Side-chain swaps in a minibinder for the exodeoxyribonuclease 7 small subunit

A tyrosine, offering both an aromatic face and a hydroxyl group, stands among the leucines of a helical surface bordered by charged residues. This is the binding site on the target, the exodeoxyribonuclease 7 small subunit from Pseudomonadota. All structures and binding effects described here are computed, and none is measured.

Target sequence: MPTAPFQTPASYEAALAELEQLVGQIESGQLPLEQLLSGYQRGAELLQFCRDKLQAVENQIKVLDEGVLKPWTQE

Starting binder sequence: SEEELERIEEELERGEEVLKSIKGRIIRLIAEIKDPEEKRRLIERAERIFEEQEKRSGEEYVREGIRILRRLRAEQ

Folding the sequences together gives this model.
């Protein structure tokens, strides 16, 4: 069996919180190599999940900008 | 809000920098393993993890990590 199955985060906020916690654990420098590998894998998965969600938000902002007149040209 | 998006991007960039640093540390620790069978097993595990990351991200540091691990395996 390879590593444990990837667990999809429940939300963007949950994923970001887990990533921050994971980063703190890794930075402490106390993890043995096996756990450092598992932590790296999880961190990369969480980072990609967050980037995908951020991309979706950016696309949504782009649609709103085109679908609703922006007030920044209010004169 | 755009301020909130910038803050989030900054946090993700910091997380990525930490992962880059940890990747180098993982490779170094594997290279220092003396038991050949354990070293090969961990090289293969690290390769699998980095290859999966490469599929989602074309970042050069990921490809570099894969190349280094493959060289370590060949030196076994």

The 76-residue binder meets the target mainly through its first two helices, which both touch that tyrosine, Tyr40. Each candidate is made from the best design so far, the incumbent, and its swaps are carried forward only if it becomes the new incumbent.

1. Binder Ala46, in helix 2, only grazes target Leu37. As a result of swapping Ala46 to Tyr, predicted affinity decreases, and the starting design remains the incumbent. The candidate cannot be placed on the target with confidence, so its contacts are unknown. Possibly the ring is too large for the space around the alanine.

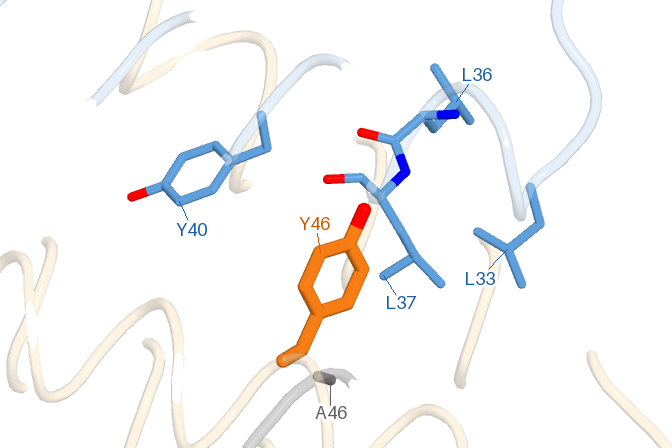
Ala46 to Tyr near target Leu33, Leu36, Leu37 and Tyr40, with the old side chain gray, the new one orange and target residues blue. Only one of the repeated predictions is pictured each time, with dashes for its possible hydrogen bonds; the text counts only contacts that most of the models share.

2. Binder Gly15, in helix 1, has no lasting contact with the target. A change is made, Gly15 to Phe, and the predicted outcome for binding is a large improvement. The new ring lies against target Leu19, Glu20 and Val23, probably covering nonpolar surface that glycine left bare. Replacing glycine may also steady the helix. This candidate becomes the incumbent.

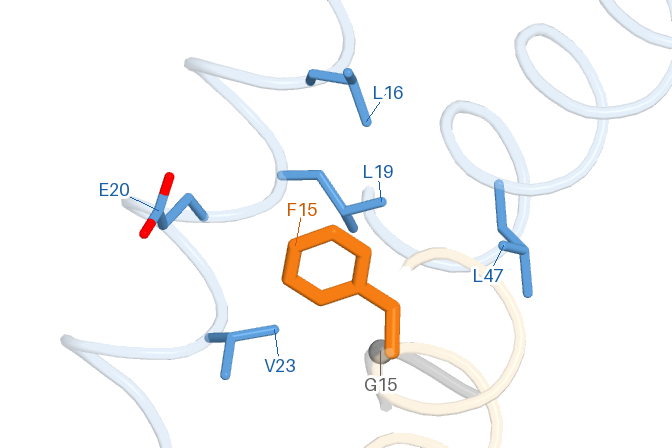
Gly15 to Phe, with target Leu16, Leu19, Glu20 and Val23.

3. Two helix 1 swaps come together, Leu12 to Glu and Leu19 to Ile. Binder Leu12 touches target Leu47, Cys50 and Arg51, while binder Leu19 touches target Tyr40, Gly43, Ala44 and Leu47. The pair is predicted to leave the binder far less able to bind, and is dropped. Glu12 hydrogen-bonds to target Tyr12 but keeps only Cys50 of its former partners, Ile19 loses Ala44, and binder Gln53 loses its hydrogen bond to target Tyr40. Burying a charge is a likely cost, although the branched isoleucine may share the blame.

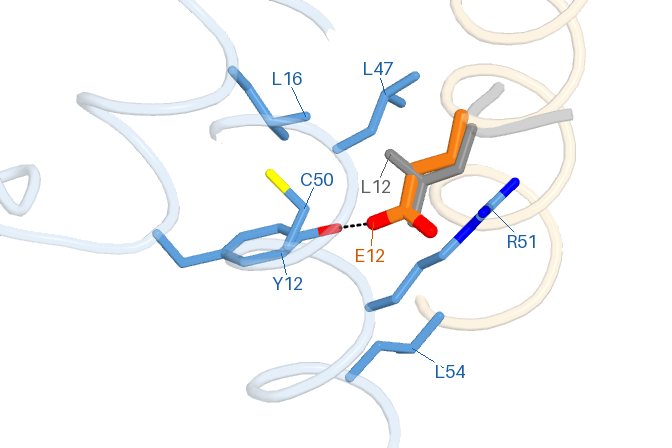
Leu12 to Glu, with target Tyr12, Leu47, Cys50 and Arg51.

4. The binder is changed by Phe15 to Val and Glu16 to Asp. Phe15 rests on target Leu19, Glu20 and Val23, and Glu16 touches target Leu47 and forms a salt bridge with Arg51. What follows for modelled binding is impairment, so the incumbent stays. Asp16 preserves both contacts, whereas Val15 reaches target Leu19 and Leu47 but not Glu20 or Val23. Loss of the broad ring seems the likelier cause, though neither swap is tested alone.

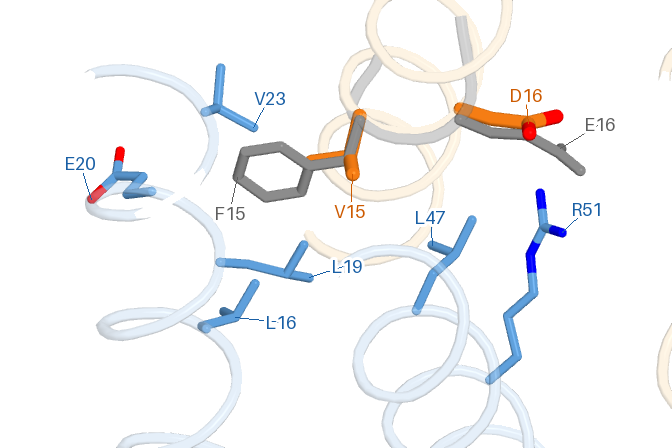
Phe15 to Val and Glu16 to Asp, with target Leu19, Val23, Leu47 and Arg51.

5. Binder Lys23 in helix 1 lies against target Tyr40, which binder Tyr61 in helix 3 only brushes. Next to the incumbent, the candidate with Lys23 to Gln and Tyr61 to Trp is predicted to bind better, and both swaps are kept. The new residues meet Tyr40 much as the old ones did, and binder Glu16 gains packing against target Arg51. These small differences do not reveal which swap helps, or why.

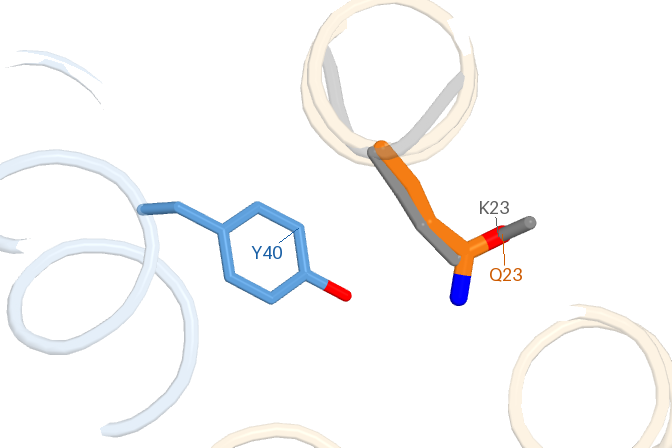
Lys23 to Gln, beside target Tyr40.

6. Binder Trp61 makes only glancing contact with target Tyr40. As a result of swapping Trp61 to Leu, computed affinity decreases, and tryptophan stays. Leucine has no steady contact with the target, and losses elsewhere include the hydrogen bond from binder Gln53 to Tyr40 and the packing of binder Leu19 against target Leu47. A large aromatic residue here may brace the helices that form the interface.

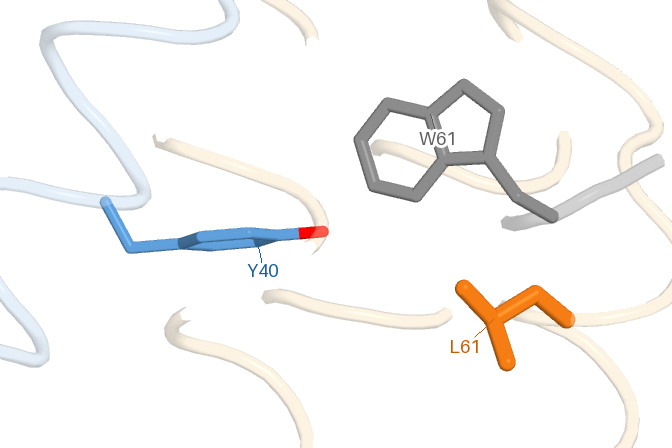
Trp61 to Leu, beside target Tyr40.

7. Binder Arg56, in helix 2, leans on target Gln48. The change is Arg56 to Ala, and the expected outcome for binding is essentially no change. Alanine still touches Gln48, suggesting that the long charged side chain adds little. The incumbent stands.

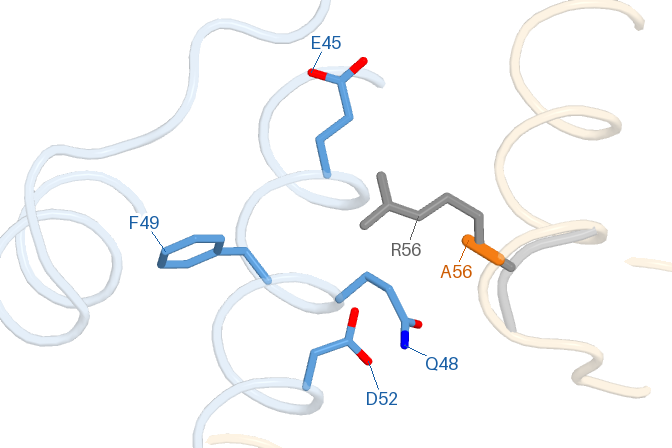
Arg56 to Ala, with target Gln48, Phe49 and Asp52.

8. In helix 1, binder Ile8 touches target Tyr12 and Leu54, and binder Leu12 touches target Leu47, Cys50 and Arg51. Swapping Ile8 to Phe and Leu12 to Trp is predicted to leave the binder about as able to bind. Both positions keep their partners, and Trp12 adds Leu54 and a hydrogen bond to the Leu47 backbone. However, binder Glu16 loses its salt bridge and packing with Arg51, so gains and losses may cancel. Neither swap is kept.

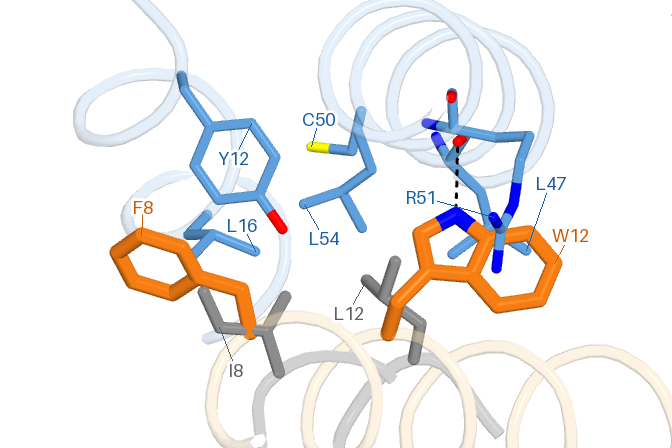
Ile8 to Phe and Leu12 to Trp, with target Tyr12, Leu47, Arg51 and Leu54.

9. The binder is changed by Leu5 to Arg, early in helix 1, where leucine meets target Leu54 and Val57. What follows for predicted binding is impairment, and the swap is dropped. Arginine leaves both residues and forms a salt bridge with target Glu58. An exposed charge pair apparently does not repay the lost nonpolar packing.

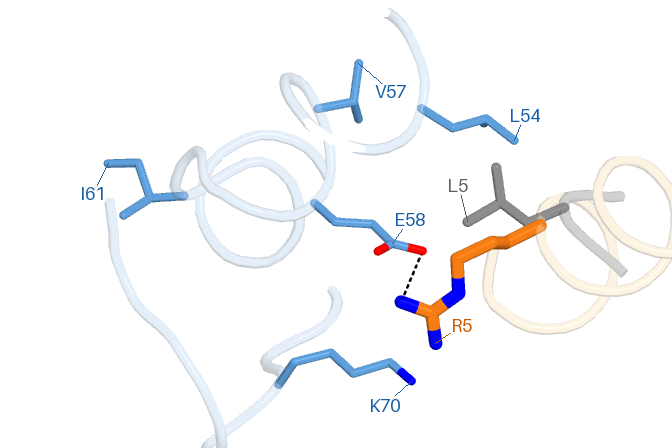
Leu5 to Arg, with target Leu54, Val57 and Glu58.

10. Binder Glu9, in helix 1, touches target Leu54 and sits near the like charge of target Glu58. Next to the incumbent, the Glu9 to Asp candidate is modelled to bind about equally well. The shorter acid keeps Leu54 and is no longer close to Glu58, which suggests that the repulsion costs little. Glu9 remains.

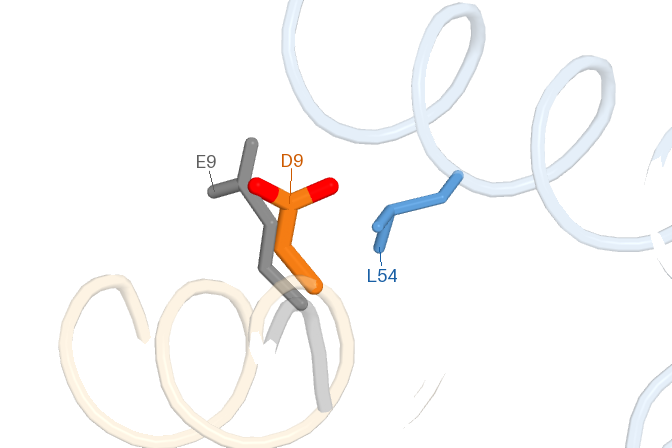
Glu9 to Asp, beside target Leu54.

11. Binder Glu16 touches target Leu47 and pairs with Arg51, while binder Leu42 in helix 2 skims target Leu33, Glu34 and Leu37. As a result of Glu16 to Ala and Leu42 to Val, predicted affinity holds. Ala16 scarcely reaches the target, and Val42 settles against Leu33. Binder Glu13 and Glu59 now form salt bridges with Arg51, perhaps standing in for the missing acid. The incumbent is unchanged.

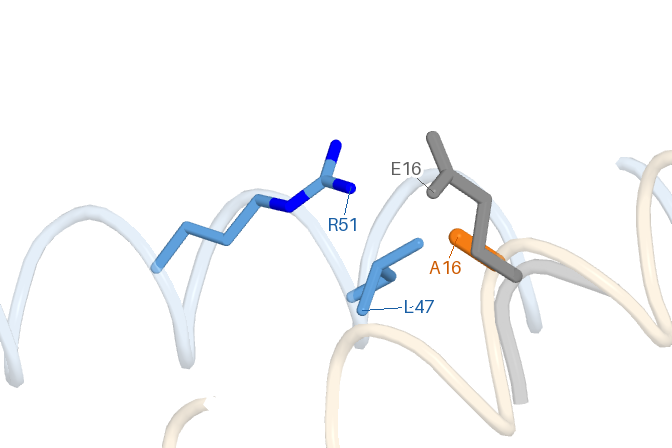
Glu16 to Ala, with target Leu47 and Arg51.

12. Binder Arg45, in helix 2, lies along target Leu37 and hydrogen-bonds to Ser38. A swap is made, Arg45 to Ile, and the computed outcome for binding is no appreciable change. Isoleucine gives up both contacts and touches target Pro2 instead, so the arginine's interactions appear replaceable. The swap is not kept.

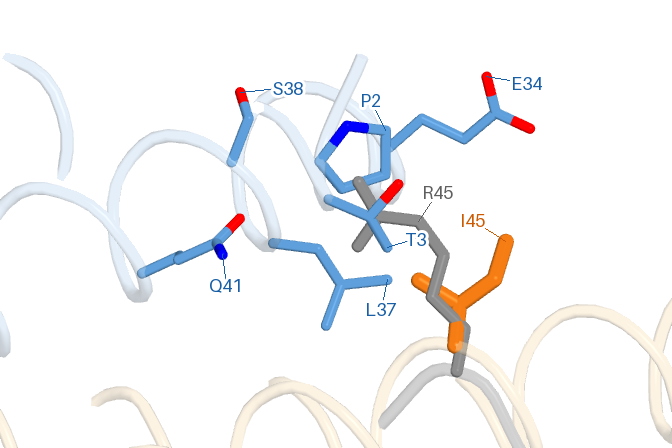
Arg45 to Ile, with target Pro2, Leu37 and Ser38.

13. Binder Leu42 lightly touches target Leu33, Glu34 and Leu37. The Leu42 to Met swap is expected to leave the binder about as able to bind. Methionine sits more firmly against Leu33 and Glu34, but extra contact at this edge of the site seems to be worth little. Leucine stays.

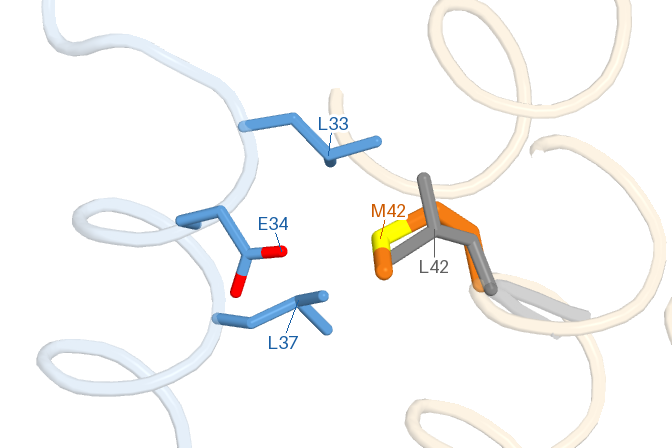
Leu42 to Met, with target Leu33, Glu34 and Leu37.

14. The binder is changed by Phe50 to His, in helix 2, where the phenyl ring meets target Tyr40. What follows for predicted binding is no net effect. Histidine keeps that contact and adds a hydrogen bond to the tyrosine, against which binder Trp61 gains packing and binder Gln23 loses it. The new bond may only offset the cost of removing a polar ring from water. Phe50 is retained.

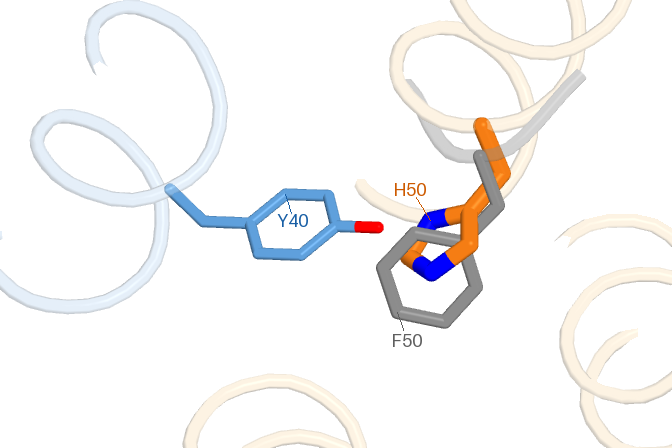
Phe50 to His, beside target Tyr40.

15. Binder Leu5 contacts target Leu54 and Val57, and binder Ser57 in helix 2 just reaches target Gln48. Next to the incumbent, the candidate with Leu5 to Met and Ser57 to Thr is predicted to bind about equally well, and is set aside. Met5 keeps both partners and adds target Glu58, while Thr57 remains marginal. Unlike arginine, methionine seems to preserve the nonpolar packing that suits position 5.

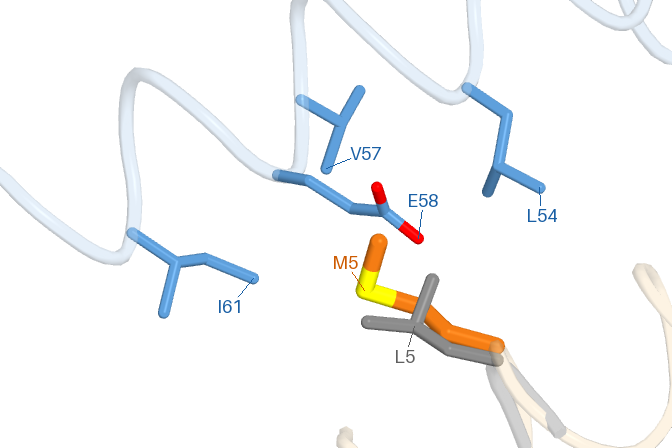
Leu5 to Met, with target Leu54, Val57 and Glu58.

16. Binder Val18, in helix 1, rests against target Val23 and Glu27. As a result of swapping Val18 to Arg, predicted affinity increases. Arginine keeps both contacts and forms salt bridges with target Glu20 and Glu27, and binder Glu11 no longer lies near the like charge of Glu20. The gain plausibly comes from adding complementary charge while retaining the local packing. This candidate becomes the incumbent.

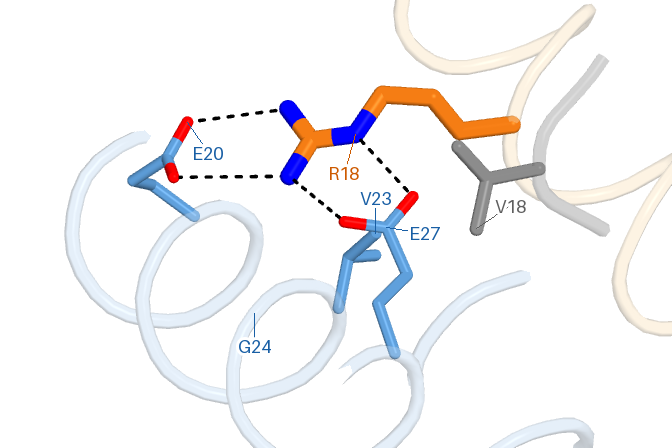
Val18 to Arg, with target Glu20, Val23 and Glu27.

17. In helix 1, binder Glu2 has no stable target partner and binder Glu13 grazes target Arg51. Two changes are made, Glu2 to Lys and Glu13 to Asp, and the modelled outcome for binding is no real change. Lys2 also finds no steady partner, while Asp13 forms a salt bridge with Arg51. That bridge may be redundant, since binder Glu16 already supplies one. Neither swap is kept.

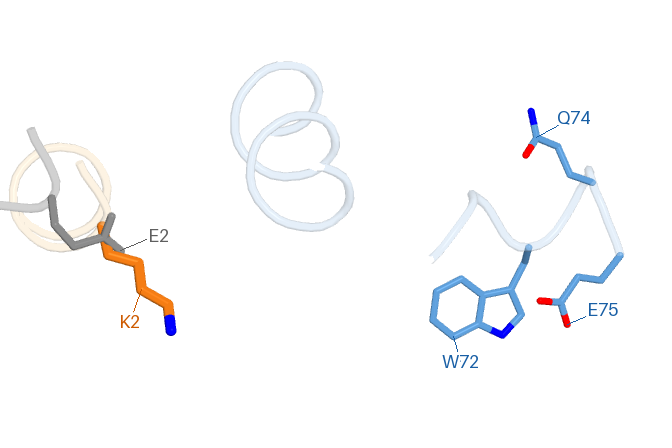
Glu2 to Lys, with target Trp72, Gln74 and Glu75.

18. In the present incumbent, binder Arg45 touches target Leu37, hydrogen-bonds to Ser38 and the Glu34 backbone, and forms a salt bridge with Glu34. The Arg45 to Glu swap is predicted to leave the binder about as able to bind. Glutamate keeps only the Leu37 contact and brings a like charge near Glu34. Surrounding water may soften charge effects here. The incumbent stands.

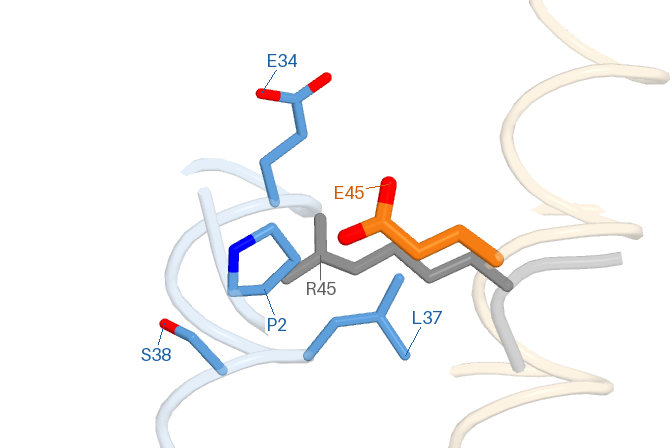
Arg45 to Glu, with target Glu34, Leu37 and Ser38.

19. The binder is changed by Arg45 to Gly, removing the side chain that meets target Glu34, Leu37 and Ser38. What follows for computed binding is no net effect. Glycine hardly reaches Leu37, although binder Ala46 now rests against it. Taken with the isoleucine and glutamate results, this suggests that position 45 contributes little despite its contacts. Arginine stays.

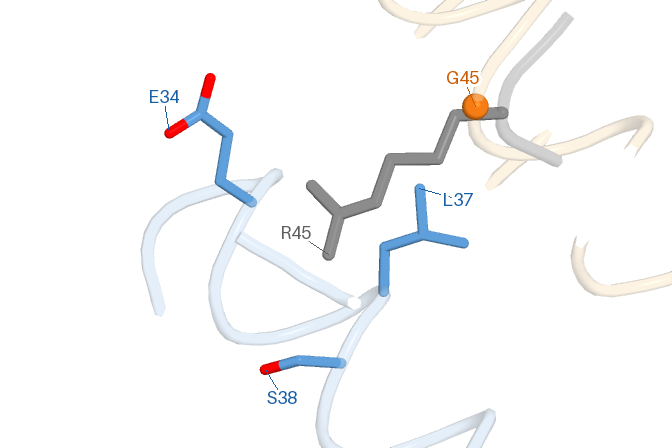
Arg45 to Gly, with target Glu34, Leu37 and Ser38.

The best design overall is candidate 16, which carries Gly15 to Phe, Val18 to Arg, Lys23 to Gln and Tyr61 to Trp. It is predicted to bind far better than the starting design, and its interface is modelled with confidence.

Final binder sequence: SEEELERIEEELERFEERLKSIQGRIIRLIAEIKDPEEKRRLIERAERIFEEQEKRSGEEWVREGIRILRRLRAEQ

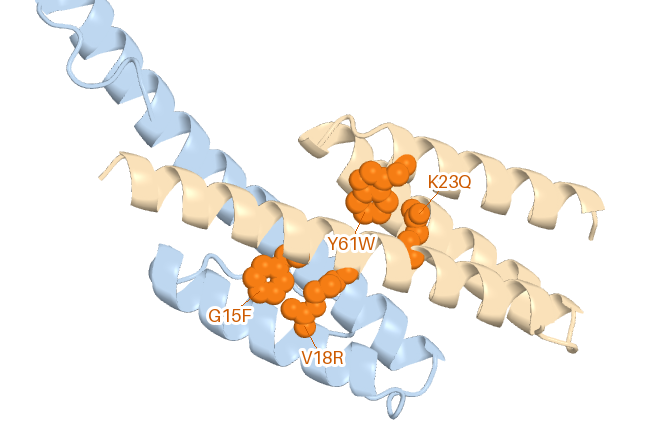
The final complex, with the target pale blue, the binder pale orange and the side chains that differ from the start as orange spheres.

Against this target, the predictions favor a nonpolar stripe along binder helix 1. Position 15 does best with a broad ring, which in the final model covers target Leu16, Leu19 and Glu20. Leucines suit binder positions 12 and 19, and position 5 accepts leucine or methionine. Beside the stripe, arginine at position 18 is favored, reaching target Glu20 and Glu27 while still covering Val23.

Target Tyr40 is enclosed by binder Leu19, Ile22, Gln23, Ile26, Ile49 and Phe50, with a hydrogen bond from Gln53, although several of these are never varied. Binder Gln23 and Trp61 are favored as a pair, and tryptophan is preferred to leucine at 61 despite little direct contact. An acid near target Arg51 recurs in the models, but several binder positions can supply it. Positions 9, 42, 45 and 56 tolerate the swaps tried.

The predictions disfavor tyrosine at binder position 46, arginine at 5, Glu12 combined with Ile19, and Val15 combined with Asp16. An added hydrogen bond or salt bridge often brings no predicted gain. The favored design covers the target's nonpolar surface and adds complementary charge where that cover can be kept.